The starting design was a nanobody (VHH) with no reliably predicted position on its target, a MarR-family DNA-binding transcriptional regulator from Bacteroidota, of which the sequence here may be one domain. Structures and effects alike were computed, by comparing modelled interfaces, and none was measured.

Target: MESFLDQSAGYLINMTALLLKREMTGALSRNKINVTPEQWAILNRLSENSGLSQKEVAKRTFKDNANITRILDKLEKKGMVKRQMDANDRRVWKIHITKEGKRVRDQIEPLAKEILQKATHGIDPKDVQTFNAAAKKMLQNLGQ

Starting nanobody: EVQLVESGGGLVQAGGSLRLSCVASGISISSNLFAWYRQPPGNERDWVATIGLSIPSYADSVKGRFTVSRDNAKNTLYLQMNSLEPEDTATYYCWDILDNIWGQGTLVTVSS

Predicted structure:
């Protein structure tokens, strides 16, 4: 008999996320890469769209402004991002990924792909696509 | 542009073997996630196998009989099919999952 929790999408998603983070943290440690999974996610968003504001980075990573500030400070100290004052509004900082940030992001990408393939091992790829579509809708329903 | 072309299909007797090829152009196979599917006559496409950076995975119906591999130098994916059964009769397709690109398919017929 399956328990209530074993049938809960919310519980299953939360547990899967915790295990994926654990796998990613381990892979980064074994490869002596000095970033966290959260820092890597931000480097990815900045690689996709150069010059995002801090507010835009926060939105694309589902983090509040204080959390994003802390993470960007650490990445800047590591030389992986830089802040540049917006030419049109000096109260707005645009965030740019550096050459070193791109190098580290590219180094991590195959590790992340391998972990996801491990997690989806034995699952029909069309079912993975269906899961992704549902998850995106859930994110949309819960955020703006 | 990106294309996938399957080949190697044909008529084979039960118990026999075939090796299918999927030649990619316009994309490197070295880091992407690819799959083999098959469509039996009058049926939907069924998943056969997936290959990427990690250990390949297989549908239960083909485990131990089919093996996926790749040759990065030839930009080619392979499906080695052993101990073929009449139920394996289908058109076989390769799929670039991330780009959502399908090949045209190659027909495999297994006679009893």
């Amino acid at each position: 008999m399956e328990s209530f929790l074993d049938q809960s999408a919310g519980y299953l998603i939360n547990m899967t996320a915790l295990l994926l983070k654990r796998e990613m943290t381990g892979a980064l440690s074994r490869n002596k890469i000095n970033v966290t999974p959260e820092q890597w996610a931000i480097l990815n968003r900045l690689s996709e769209n150069s010059g995002l504001s801090q507010k835009e980075v926060a939105k694309r990573t589902f983090k509040d402004n204080a959390n994003i500030t802390r993470i960007l400070d650490k990445l800047e100290k590591k030389g992986m991002v830089k802040r540049q004052m917006d030419a049109n509004d000096r109260r707005v900082w645009k965030i740019h990924i550096t050459k070193e940030g791109k190098r580290v992001r590219d180094q991590i990408e195959p590790l992340a792909k391998e972990i996801l393939q491990k997690a989806t091992h034995g699952i029909d790829p069309k079912d993975v696509q269906t899961f992704n579509a549902a998850a995106k809708k859930m994110l949309q329903n819960l955020g703006q | 542009e990106v294309q996938l072309v399957e080949s190697g299909g044909g008529l084979v007797q039960a118990g026999g073997s075939l090796r299918l090829s999927c030649v990619a152009s316009g994309i490197s196979i070295s880091s992407n996630l690819f799959a083999w599917y098959r469509q039996p006559p009058g049926n939907e496409r069924d998943w056969v196998a997936t290959i990427g950076l990690s250990i390949p995975s297989y549908a239960d119906s083909v485990k131990g009989r089919f093996t996926v591999s790749r040759d990065n130098a030839k930009n080619t994916l392979y499906l080695q099919m052993n101990s073929l059964e009449p139920e394996d009769t289908a058109t076989y397709y390769c799929w670039d999952i991330l780009d959502n690109i399908w090949g045209q398919g190659t027909l495999v017929t297994v006679s009893s």

Residues are numbered sequentially along each chain, not by an antibody scheme. Each step edited the best nanobody so far, called the template, and was compared with it.

Step 1, p.Ile55Leu in CDR2, was predicted to diminish binding. The edit moved a branch in the side chain while keeping its size and hydrophobicity. Neither version settled convincingly on the target, so no contact explained the difference, and the starting design remained the template.

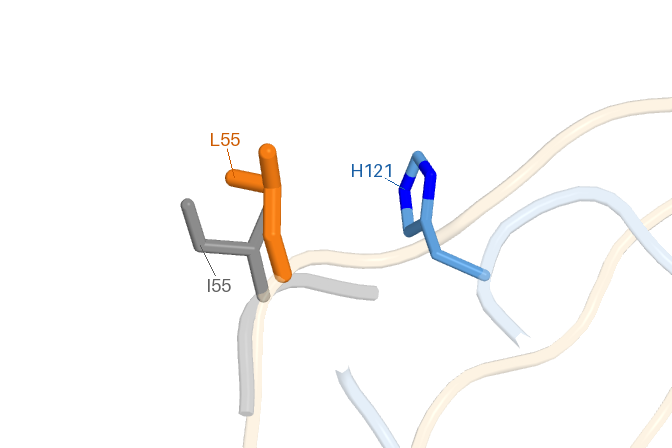
The p.Ile55Leu edit near target His121, with the old side chain gray, the new one orange and target residues blue. In every panel, a dashed line is a polar contact in that particular model; a bond that most other predictions lack is treated as absent in the text.

In step 2, p.Pro56Leu was predicted to be damaging. Leucine frees the backbone from proline's ring and may have loosened CDR2, but the placement stayed uncertain and offered no way to check this. The edit was dropped.

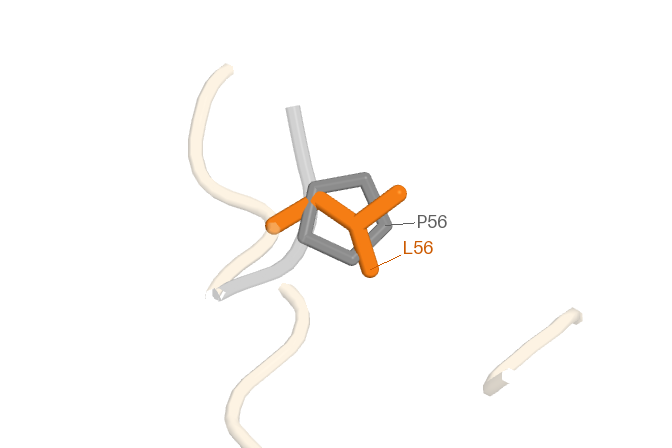
The p.Pro56Leu edit, with the old binder overlaid on the new pose and no target residue near enough to draw.

Step 3 combined p.Leu33Phe + p.Gly52Thr + p.Ile55Leu, and predicted binding was reduced. CDR1 received an aromatic ring, while CDR2 traded a flexible glycine for a branched residue and one hydrophobic isomer for another. No dependable interface emerged, and the template stood.

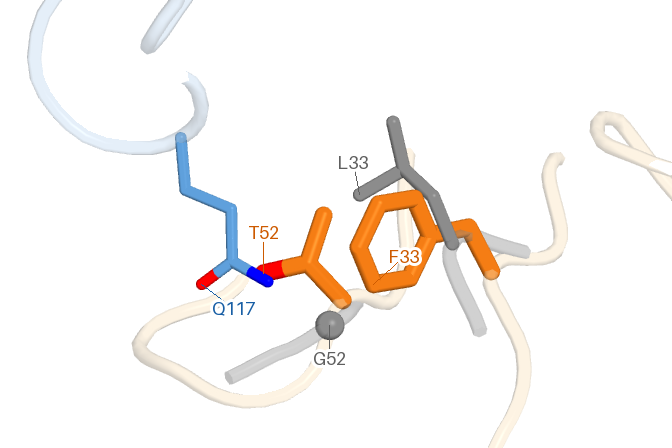
The p.Leu33Phe and p.Gly52Thr edits with target Gln117.

Step 4, p.Asn32Phe + p.Leu33Phe + p.Ser54Arg, was predicted to diminish binding. Neighboring rings in CDR1 and a long, positive side chain in CDR2 left the nanobody without a clear site. The set was discarded, with no single edit identifiable as the cause.

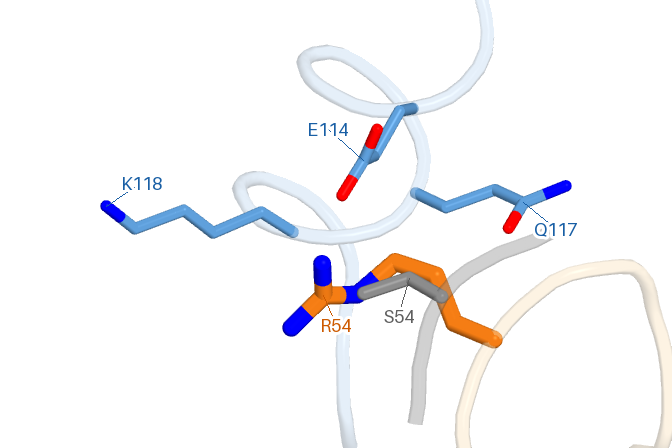
The p.Ser54Arg edit with target Glu114, Gln117 and Lys118.

For step 5, p.Gly52Arg + p.Leu53Asp + p.Ser54Leu, predicted binding was reduced. These edits put opposite charges side by side in CDR2 and replaced a small hydroxyl-bearing residue with a hydrophobic one. The docking was too doubtful to interpret, and none was kept.

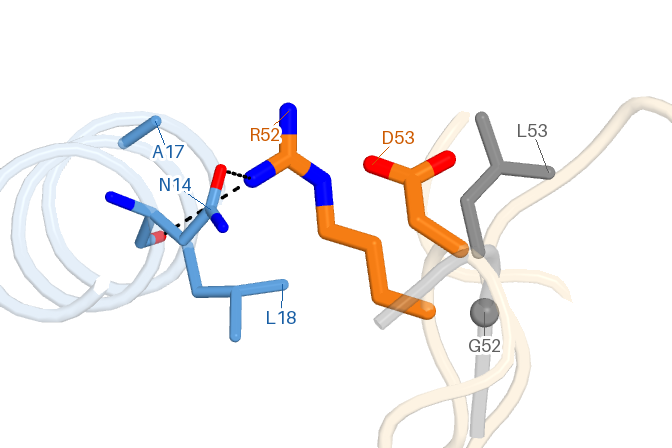
The p.Gly52Arg and p.Leu53Asp edits with target Asn14, Ala17 and Leu18, the old binder overlaid on the new pose.

Step 6, p.Asn32Trp + p.Ser54Leu + p.Ser57Asn, was predicted to be damaging. It enlarged one polar residue in CDR1 and two in CDR2, making the first two hydrophobic. The extra bulk produced no trustworthy contacts, and the template was retained.

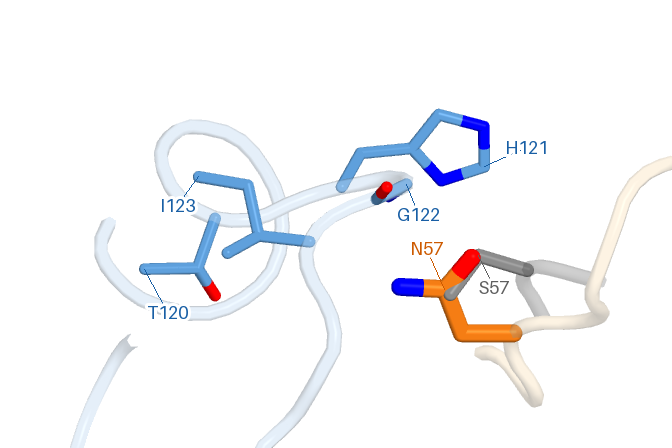
The p.Ser57Asn edit with target Thr120, His121, Gly122 and Ile123.

In step 7, p.Ile51Phe + p.Gly52Leu + p.Leu53Phe was predicted to diminish binding. Three consecutive CDR2 residues became larger and more hydrophobic, yet the nanobody's position remained unresolved. Such surface generally helps only when it meets a matching shape. The edits were set aside.

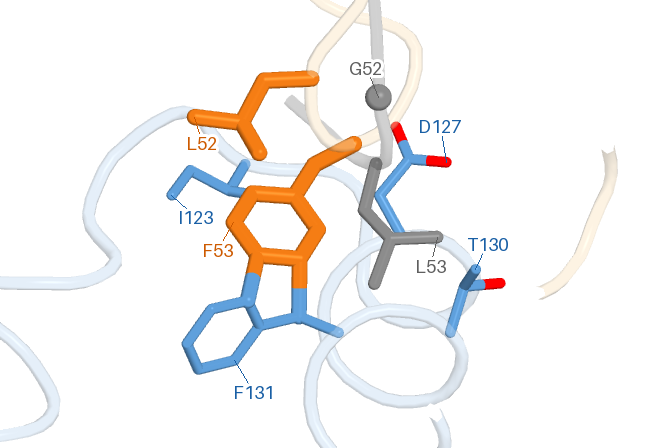
The p.Leu53Phe and p.Gly52Leu edits with target Ile123, Asp127, Thr130 and Phe131, the old binder overlaid on the new pose.

With p.Ile55Thr in step 8, predicted binding was reduced. Threonine kept isoleucine's branching near the backbone but made this CDR2 position smaller and more polar. There were no credible contacts to account for the loss, and isoleucine stayed.

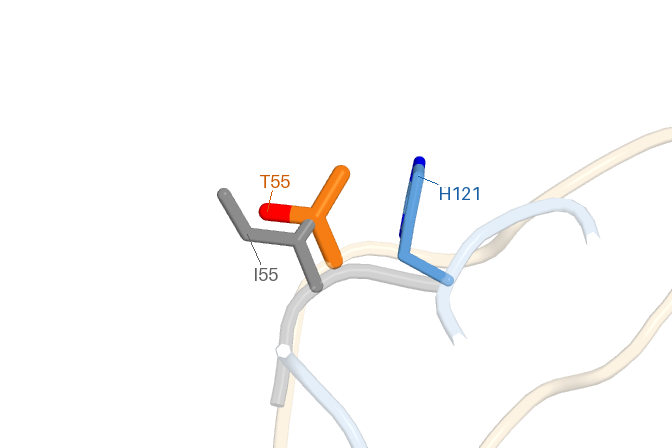
The p.Ile55Thr edit near target His121.

Step 9, p.Thr50Pro + p.Leu53Gln + p.Ser57Ile, was predicted to be damaging. Proline removed a backbone hydrogen-bond donor at the start of CDR2, and the other edits moved hydrophobic character from position 53 to 57. The complex remained ill defined, and the set was dropped.

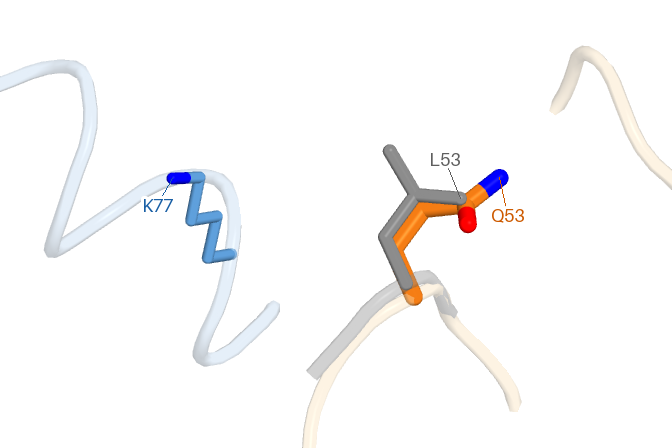
The p.Leu53Gln edit with target Lys77, the old binder overlaid on the new pose.

Step 10, p.Leu33Tyr, was predicted to diminish binding. A hydroxyl-tipped ring in CDR1 did not by itself give the nanobody a definite seat, so the starting design was still the template.

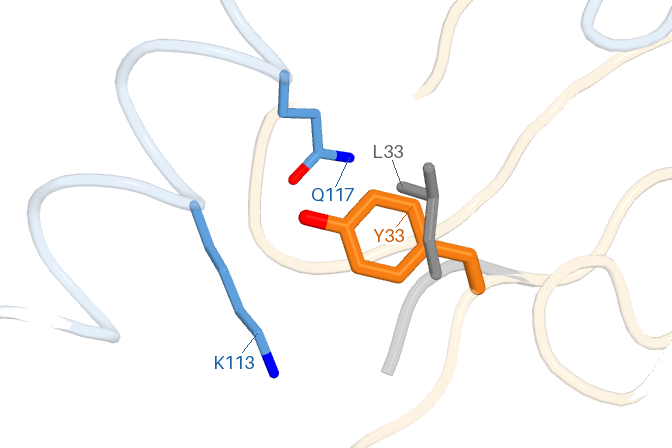
The p.Leu33Tyr edit with target Lys113 and Gln117.

Step 11, p.Leu33Phe + p.Ile55Leu + p.Pro56Phe, was predicted to boost binding, and this design became the template. Where no contacts had been dependable, the nanobody now sat against a helix near the target's C-terminus. Its Phe33 lay against target Lys113, Leu116 and Gln117, and its Leu55 against Gln117 and Lys118, while Phe56 only grazed His121 in the following loop. Lysine and glutamine have hydrocarbon stems beneath their polar tips, which plausibly let this helix accept hydrophobic partners.

No one edit could take the credit. Leu55 had lowered predicted binding alone, and also together with Phe33 and Thr52. Phe56 may have helped by reshaping CDR2, but it was never tested separately.

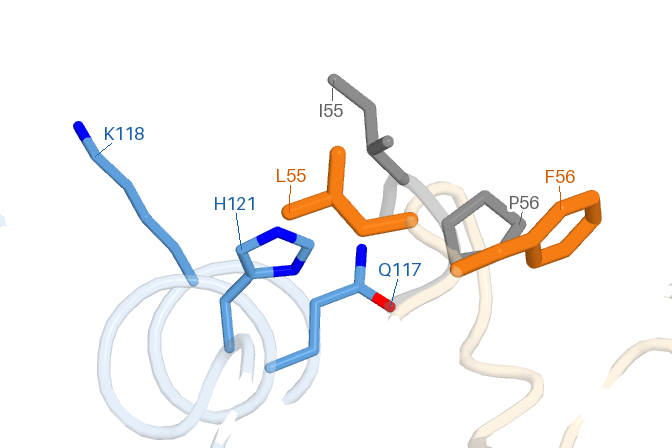
The p.Ile55Leu and p.Pro56Phe edits with target Gln117, Lys118 and His121.

In step 12, p.Thr50Ser was predicted to be damaging. Both threonine and serine at this CDR2 position only brushed target Pro125, so the contacts did not explain the result. The lost methyl group may have supported the nanobody's own structure. Thr50 was kept.

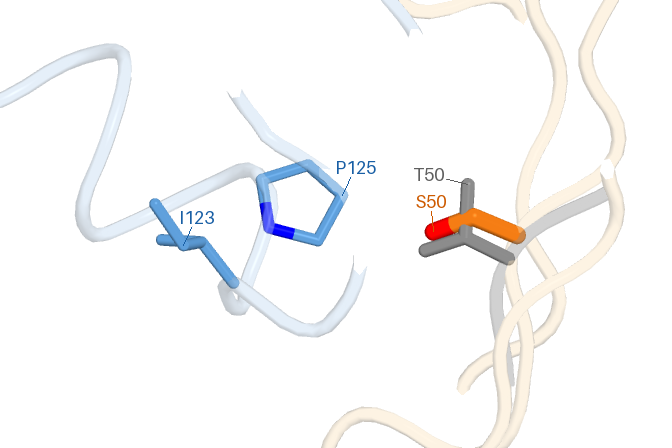
The p.Thr50Ser edit with target Ile123 and Pro125.

With p.Leu53Asp in step 13, predicted binding was greatly reduced. Leu53 in CDR2 had rested against target Lys113 and made a backbone hydrogen bond to Gln117. With aspartate, the nanobody no longer had a reliable placement. A negative charge might seem a good match for lysine, but the leucine was probably using the lysine's hydrocarbon stem, and nearby target Glu114 could have repelled the carboxylate. The template kept Leu53.

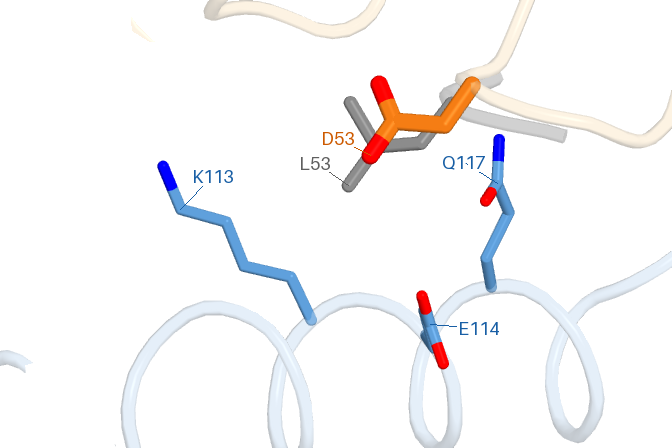
The p.Leu53Asp edit with target Lys113, Glu114 and Gln117.

Step 14, p.Ser54Gly, was predicted to diminish binding. Ser54 in CDR2 had hydrogen-bonded to target Glu114 and Gln117, with a further bond to Gln117 through the backbone. With glycine, the placement became uncertain. Losing the hydroxyl and making the loop more flexible could both have contributed, and serine was retained.

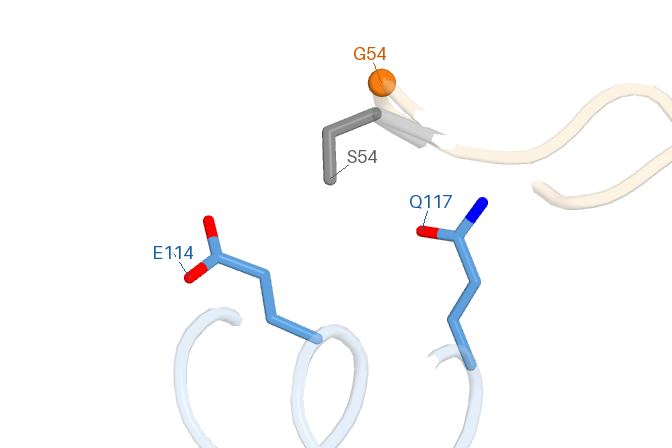
The p.Ser54Gly edit with target Glu114 and Gln117.

Step 15, p.Leu98Phe in CDR3, was predicted to be advantageous and entered the template. Leucine had made only glancing contact with target Lys113, whereas phenylalanine nestled against Leu116. The larger ring apparently reached a hydrophobic patch that the nanobody's Phe33 also touched.

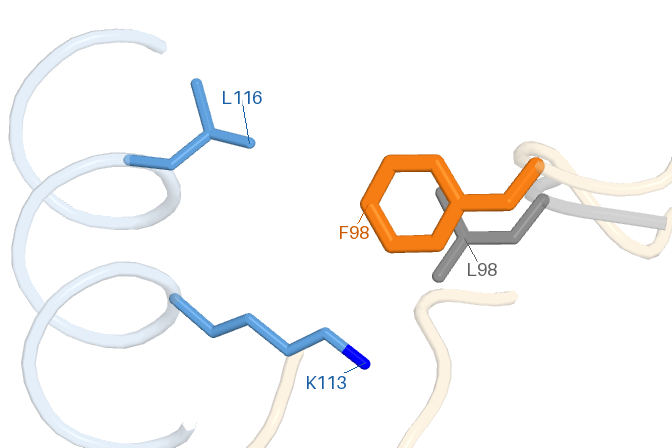
The p.Leu98Phe edit with target Lys113 and Leu116.

With p.Ile97Trp in step 16, predicted binding was improved, and the edit was carried forward. Isoleucine at this CDR3 position had leaned on target Pro125. Tryptophan kept that contact and extended it to Thr120 and Val128, and the nanobody's Asn100 gained a hydrogen bond to target Gln129. The broad indole ring probably suited this site because it could span nonpolar surface on the helices either side of the target's loop.

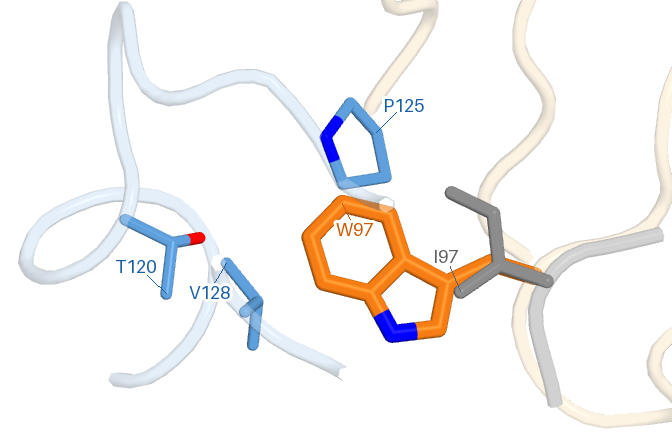
The p.Ile97Trp edit with target Thr120, Pro125 and Val128.

The best design overall therefore carried p.Leu33Phe + p.Ile55Leu + p.Pro56Phe + p.Ile97Trp + p.Leu98Phe. Its predicted binding was greatly improved over the start, although confidence in the modelled interface was only moderate.

Final nanobody: EVQLVESGGGLVQAGGSLRLSCVASGISISSNFFAWYRQPPGNERDWVATIGLSLFSYADSVKGRFTVSRDNAKNTLYLQMNSLEPEDTATYYCWDWFDNIWGQGTLVTVSS

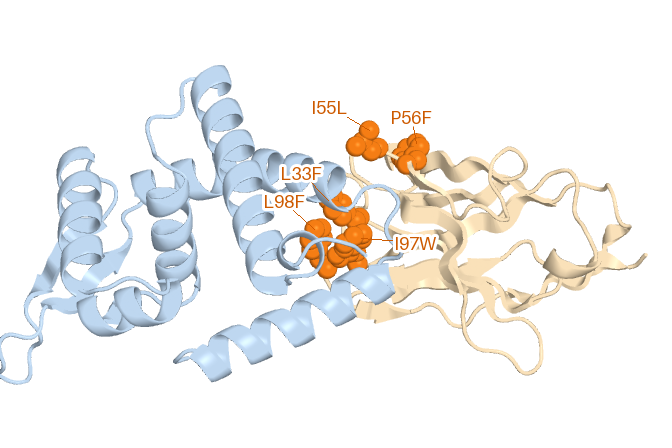
The whole final complex, with the target pale blue, the binder pale orange and the side chains that differ from the start as orange spheres.

For this target, the predictions favored a binder covering the helix, loop and helix from Lys113 to Gln129. The first helix called for hydrophobic side chains: binder Phe33 and Phe98 against target Lys113 and Leu116, Leu53 against Lys113 and Glu114, and Leu55 against Gln117 and Lys118. It also called for a small hydrogen-bonding residue, binder Ser54, facing target Glu114 and Gln117. Gln117 additionally took part in backbone hydrogen bonds with binder positions 53 to 55.

Farther along, the predictions favored a large aromatic residue, binder Trp97, across target Thr120, Pro125 and Val128. Unedited residues completed the modelled interface, though their importance was untested. The binder's framework Trp47 covered target Gly122, Asp124 and Pro125, and its Trp95 met Pro125 and Gln129. Binder Tyr37 hydrogen-bonded to target Asp124 and the backbone of Lys126, and Asn100 to Gln129.

The predictions argued most strongly against aspartate at binder position 53, and also against glycine at 54 and serine at 50. Added bulk was no general remedy: it was favored where a ring met nonpolar target surface in an already seated binder.